# Side-chain swaps in a minibinder against a Planctomycetota protein

The target is a carboxypeptidase regulatory-like domain-containing protein from Planctomycetota.

Target sequence, possibly a single domain: MRTLESLKMTKWNLIFGLSLGLLGCAPAQPTGDVIDTVPASGILTHKGAPIEFYQVLFFPKDSRPAMGVTDAEGRFTLGTNELGDGAVAGSHKVAVTWVGPPSTNPNEGMTEFTSPPPPKVKLDPKYSDPETSGLVLEVPESGSAELKVELP

Starting binder sequence: DALEEFLRTPQFRNFARNFRRVAEGDLDPERQQQILFRIMQRMEYAFQRFMRQHRRSRGRRQQQRRMQRVLFRMWDQYYQRRFRRR

Predicted starting complex, target first:
Amino acid sequence: MRTLESLKMTKWNLIFGLSLGLLGCAPAQPTGDVIDTVPASGILTHKGAPIEFYQVLFFPKDSRPAMGVTDAEGRFTLGTNELGDGAVAGSHKVAVTWVGPPSTNPNEGMTEFTSPPPPKVKLDPKYSDPETSGLVLEVPESGSAELKVELP
Amino acid sequence: DALEEFLRTPQFRNFARNFRRVAEGDLDPERQQQILFRIMQRMEYAFQRFMRQHRRSRGRRQQQRRMQRVLFRMWDQYYQRRFRRR
Repeated sequence: MRTLESLKMTKWNLIFGLSLGLLGCAPAQPTGDVIDTVPASGILTHKGAPIEFYQVLFFPKDSRPAMGVTDAEGRFTLGTNELGDGAVAGSHKVAVTWVGPPSTNPNEGMTEFTSPPPPKVKLDPKYSDPETSGLVLEVPESGSAELKVELP
Repeated sequence: DALEEFLRTPQFRNFARNFRRVAEGDLDPERQQQILFRIMQRMEYAFQRFMRQHRRSRGRRQQQRRMQRVLFRMWDQYYQRRFRRR
């Protein structure tokens, strides 16, 4: 019954200066592959109009990217470890790529995969690469639901 | 567990082989990314169907998140090769 002993020790230290944030983060050991994220969602527009079925990629400096796909209102929710779990905080280079609607063929991918149908409006190819897009957004440590990816 | 069983199926191995073939192939990067995205959607659908067909309801939400973590690691590996190793 050794699991309860750590709670006794941290009770005093947490109160007087270590961090109240430790209570929110739980001292359980993280898995080696799960990255700490904050909530991150927003809207993608092109010339002021929302665009659907685009993958939005947020590339942080020193970690793996976050991704999401836009809905009919241009909204996306980023995930890094799994769908919708957010993005690392900090500055991100952003890329946008057409991925199209889900395939209606449930057996596609058993033998061969094909590209999605083309988009109604083709974006400038520069937006599909984080190094050429010119898109940089900040994800605050508190998270954001108001990230605005605006393509002129 | 259900995820480990699915990962041993010929169906999953076929998806993983196709993902690797496309990711390591010479398609233009945008088309490559589009096809990889569709492969990953199909893998998730296949796992959901596997869970239903084998009546594995215990911890279904957690198993789905674990499958998503597998898929997101495959994406991370792809993007590291495409943007950060080159």

Every structure and outcome here comes from computational prediction, not from measurement.

1. The Q11V and F37T swaps are predicted to be affinity-neutral against the starting design, which serves as the reference until a step improves on it. Binder V11 only grazes target M110, which Q11 rests against. Binder F37 covers target V69 and V99, while the smaller T37 keeps just V99. The pose shifts, and new contacts elsewhere may offset these losses. Neither swap is kept.

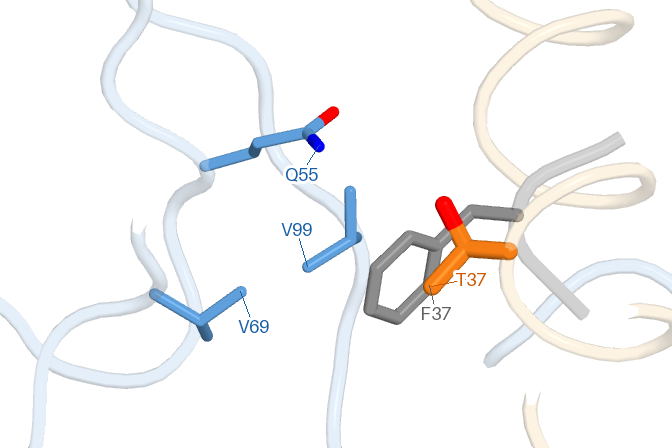
F37T beside target Q55, V69 and V99, with the old side chain gray, the new one orange and target residues blue. Dashes in these pictures mark polar contacts in a single prediction; a bond that most other predictions lack is treated as absent in the text.

2. For R38V with F72R, the computed result is a large loss of binding relative to the reference. Binder V38 cannot form the salt bridge that R38 makes with target E108. Binder F72 lies against target M67 and the G79–L83 loop; R72 gains backbone hydrogen bonds but covers less of that loop. Either the lost charge pair or the lost aromatic surface could be responsible, and both swaps are dropped.

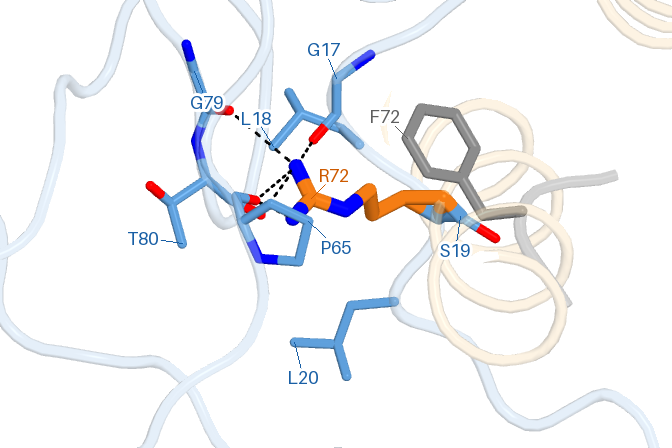
F72R among target residues including P65, G79 and T80.

3. Swapped into the reference, Y45F and Y79K leave predicted binding about the same and are not kept. Binder position 45 trades a faint contact with target P102 for contact with target F16. Binder K79 loses target F59 but retains L57 and P65, suggesting that lysine's hydrocarbon stem can partly stand in for the ring.

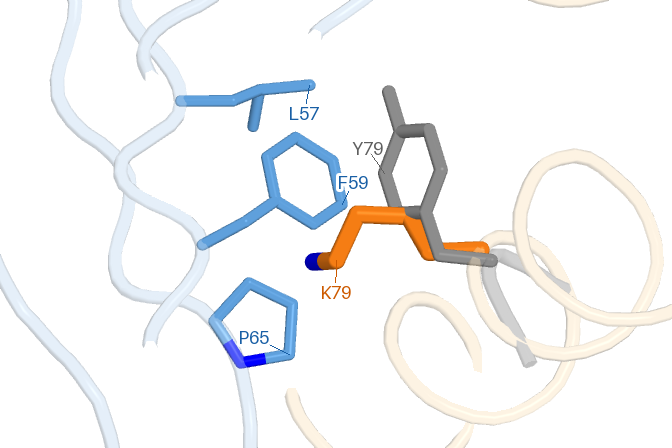
Y79K with target L57, F59 and P65, the old binder overlaid on the new pose.

4. The predicted effect of D76L with R82K is weaker binding, so the reference stands. Binder L76 stays against target R64 and adds P65, but removes a negative charge beside that arginine. Binder K82 loses the light touch of R82 on target S128. As the pose moves, binder Q33 also loses its hydrogen bond to target Q55, so the cost may partly lie away from the swaps.

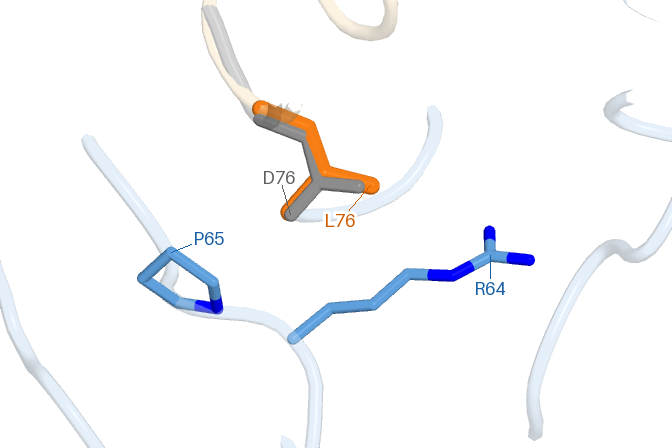
D76L with target R64 and P65, the old binder overlaid on the new pose.

5. In the modelled complex, Q33Y with Q34K is strongly affinity-reducing and is discarded. Binder Q33 hydrogen-bonds to target Q55 and T97, and binder Q34 to the backbone of target W98. The replacements still rest against the target but make none of these bonds, which suggests that filling the space is not enough here.

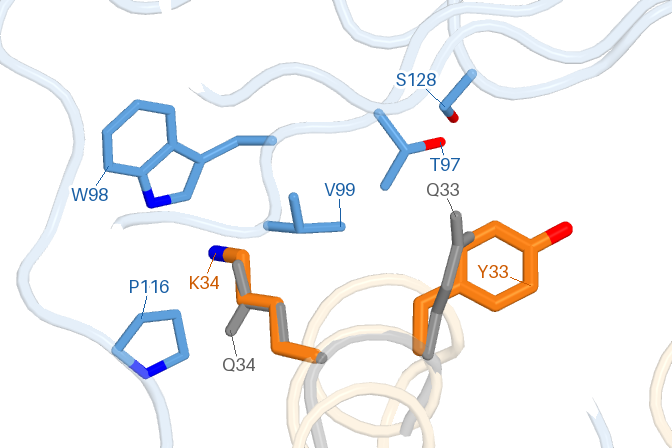
Q33Y and Q34K near target T97, W98, V99 and P116, the old binder overlaid on the new pose.

6. For R31E with E44L, the computed result is a gain in binding over the reference. Binder R31 only brushes target S115, whereas E31 hydrogen-bonds to it. Binder E44 has no stable partner, while L44 lightly meets the hydrophobic target L83. In the shifted pose, binder R38 adds hydrogen bonds to target T114 and the S115 backbone, so a better-held loop may explain the gain. Both swaps enter the reference.

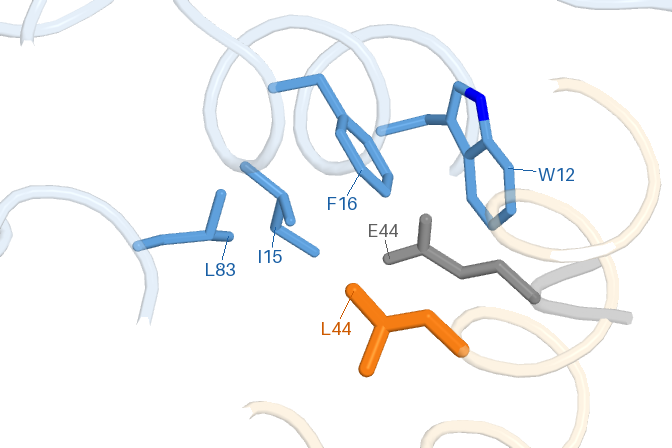
E44L with target W12, I15, F16 and L83.

7. Introduced into this new reference, R38N and Q41Y impair predicted binding and are dropped. The short, neutral binder N38 bonds to the backbone of target S103 but gives up the E108 salt bridge and the bonds to T114 and S115. Binder Y41 keeps the contact of Q41 with target F16 and adds P102. Losing the arginine's network seems the likelier cause.

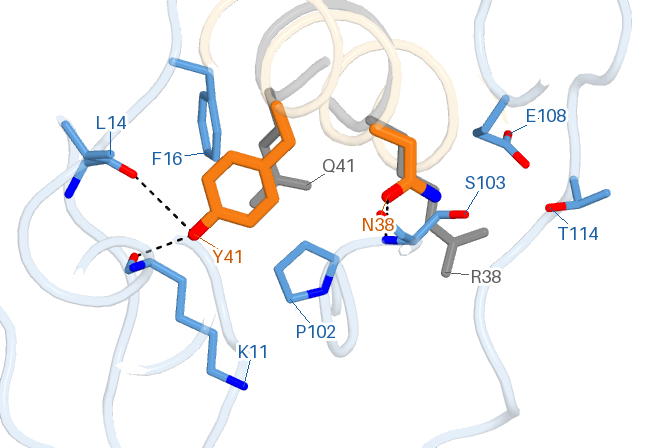
R38N and Q41Y near target F16, P102, S103, E108 and T114.

8. With R42Q and Q48E, binding is expected to get neither stronger nor weaker, and the reference stays. Binder Q42 remains against target E108 but loses the hydrogen bond of R42 to the target S103 backbone, which therefore looks dispensable. Binder position 48 has no lasting target contact before or after.

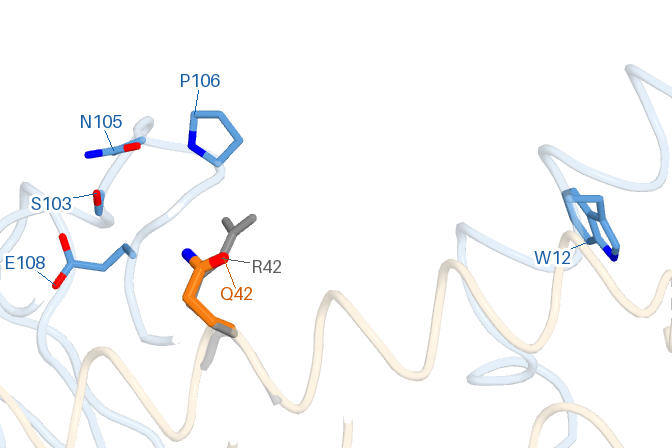
R42Q near target S103, N105, P106 and E108.

9. The Q11E and Q48E variant is affinity-neutral in the prediction and is not retained. Binder E11 loosens the contact of Q11 with target M110, much as valine does, and binder E48 again finds no partner. Close contact from position 11 appears to matter little.

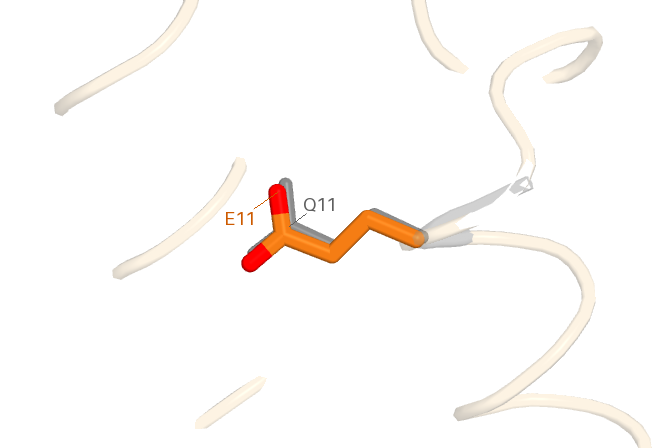
Q11E, the old binder overlaid on the new pose, with no target residue near enough to draw.

10. For Q48E with R84L, computed binding is on a par with the reference, which is unchanged. Binder R84 bonds to the backbone of target S63 in the starting design, but no longer does so in the reference. Neither swapped position engages the target steadily before or after, which fits the outcome.

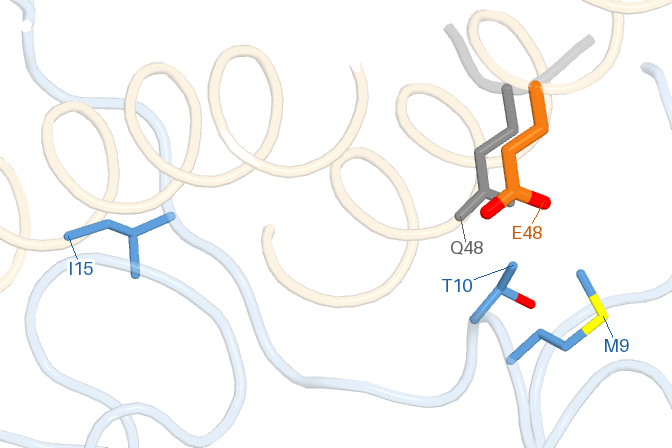
Q48E with target M9, T10 and I15.

11. Placed in the reference, R42L and F72Y weaken modelled binding and are rejected. Binder L42 rests on target P106 and E108 but cannot bond to the S103 backbone. Binder Y72 keeps the same neighbours as F72. Since step 8 tolerates losing that bond, the added hydroxyl, the nonpolar leucine or the shifted pose may be responsible; the contacts do not settle which.

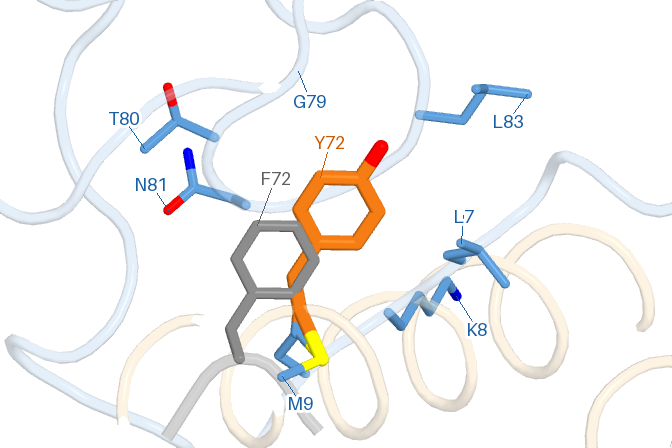
F72Y near target G79, T80, N81 and L83.

12. The expected effect of N14L with R38V is weaker binding, and neither is kept. Binder L14 meets target M110 as N14 does. Binder V38 still touches target E108 but loses the salt bridge and the bonds to T114 and S115. This again points to arginine's reach and charge, although position 38 is never changed alone.

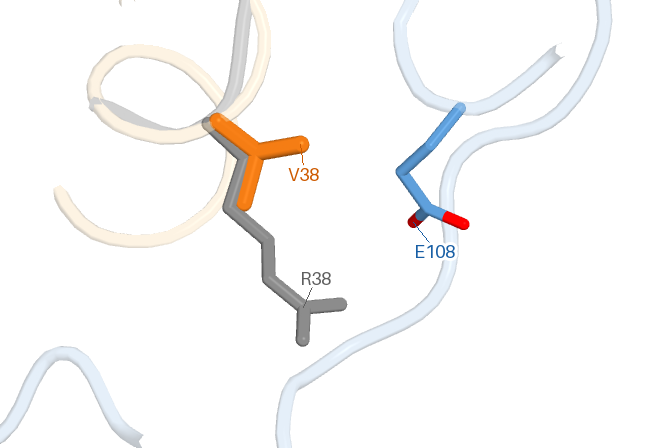
R38V with target E108, the old binder overlaid on the new pose.

13. Together, F15V and Q34F are predicted to be sharply affinity-reducing and are discarded. Binder V15 keeps target M110 but loses G109. Binder F34 spreads across target V99 and S115–P117, giving up the hydrogen bond of Q34 to the W98 backbone. As in step 5, a large drop accompanies the loss of that bond, suggesting that extra nonpolar contact cannot replace it.

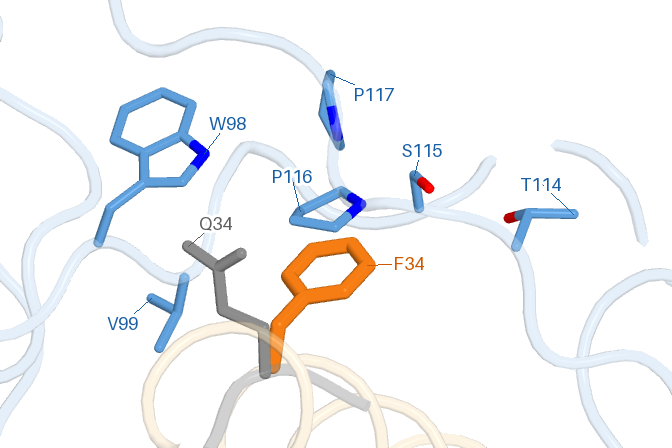
Q34F with target W98, V99 and T114–P117.

14. For Y45W with W75I, the computed result is parity in binding, so the reference holds. Binder W45 reaches target K8, where Y45 has no steady partner, while binder I75 loses the contact of W75 with target M67. Either both contacts are minor or the changes cancel.

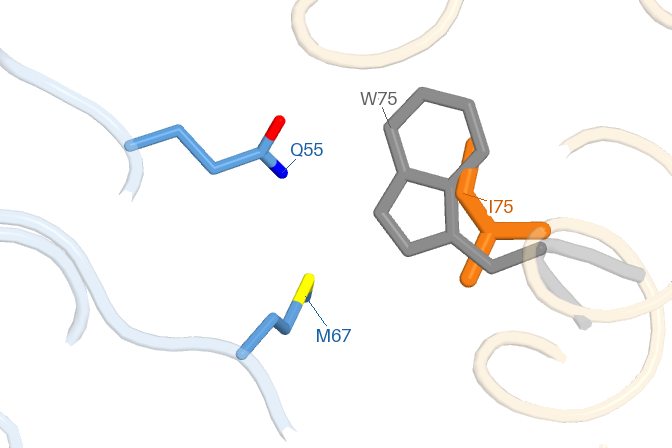
W75I with target Q55 and M67.

15. Swapped into the reference, F15L and N18Q do not appreciably alter predicted binding and are set aside. Binder position 15 moves from target G109 and M110 to F113. Binder Q18 retains the bond of N18 to the target G109 backbone and its contact with F113, but loses the bond to M110. This loop seems to accommodate conservative changes.

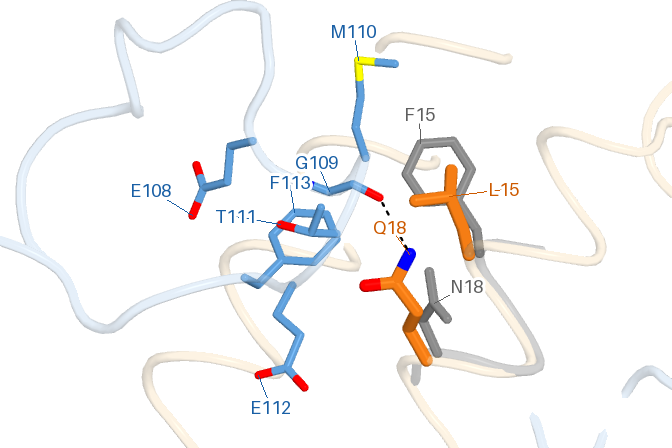
N18Q and F15L with target residues E108 through F113.

16. The predicted effect of F15L with Y79L is stronger binding, and this variant becomes the reference. Binder L15 preserves the contacts of F15 with target G109 and M110. Binder L79 drops the hydrogen bond of Y79 to target Q55 but stays on L57 and P65, a nonpolar patch suited to leucine. The shifted pose brings binder V22, M40 and W75 against target F113, M67 and Q55, respectively. A closer overall fit may explain the gain, though neither swap is tested alone.

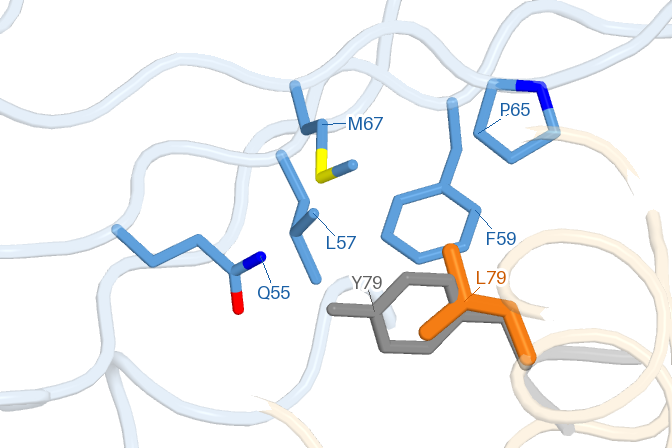
Y79L with target Q55, L57, F59, P65 and M67.

The best predicted design carries F15L, R31E, E44L and Y79L: DALEEFLRTPQFRNLARNFRRVAEGDLDPEEQQQILFRIMQRMLYAFQRFMRQHRRSRGRRQQQRRMQRVLFRMWDQYLQRRFRRR

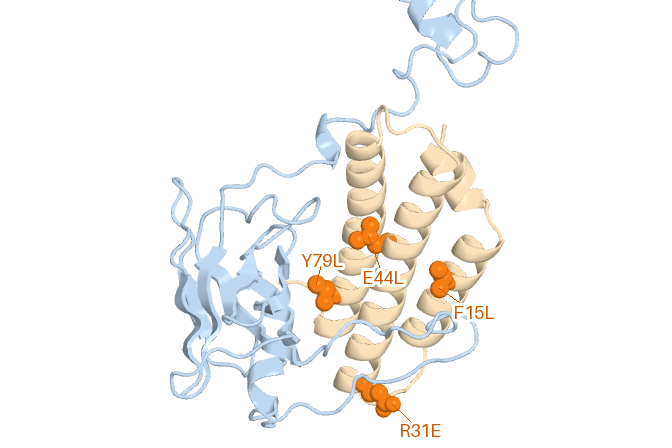
The final complex, with the target pale blue, the binder pale orange and side chains that differ from the start as orange spheres.

Against this target, the predictions favor specific polar contacts from the binder's third helix. Binder Q33 bonds to target Q55, binder Q34 to the target W98 backbone, and binder E31 to target S115. Position 38 appears to need arginine, long and charged enough to link target E108, T114 and S115.

Around these, they favor nonpolar coverage: binder F72 on target M67 and the G79–L83 loop, binder L79 on target L57 and P65, and binder L15 on target G109 and M110, with an amide at binder position 18 bonding to the neighbouring target backbone.

Binder positions 11, 37, 45, 48, 75 and 84 tolerate the swaps tried. The changes to avoid are replacing the binder's Q33 and Q34 pair, shortening R38, making F72 more polar, and combining D76L with R82K. Each accompanies weaker predicted binding, although with paired swaps the share of any single residue remains an inference.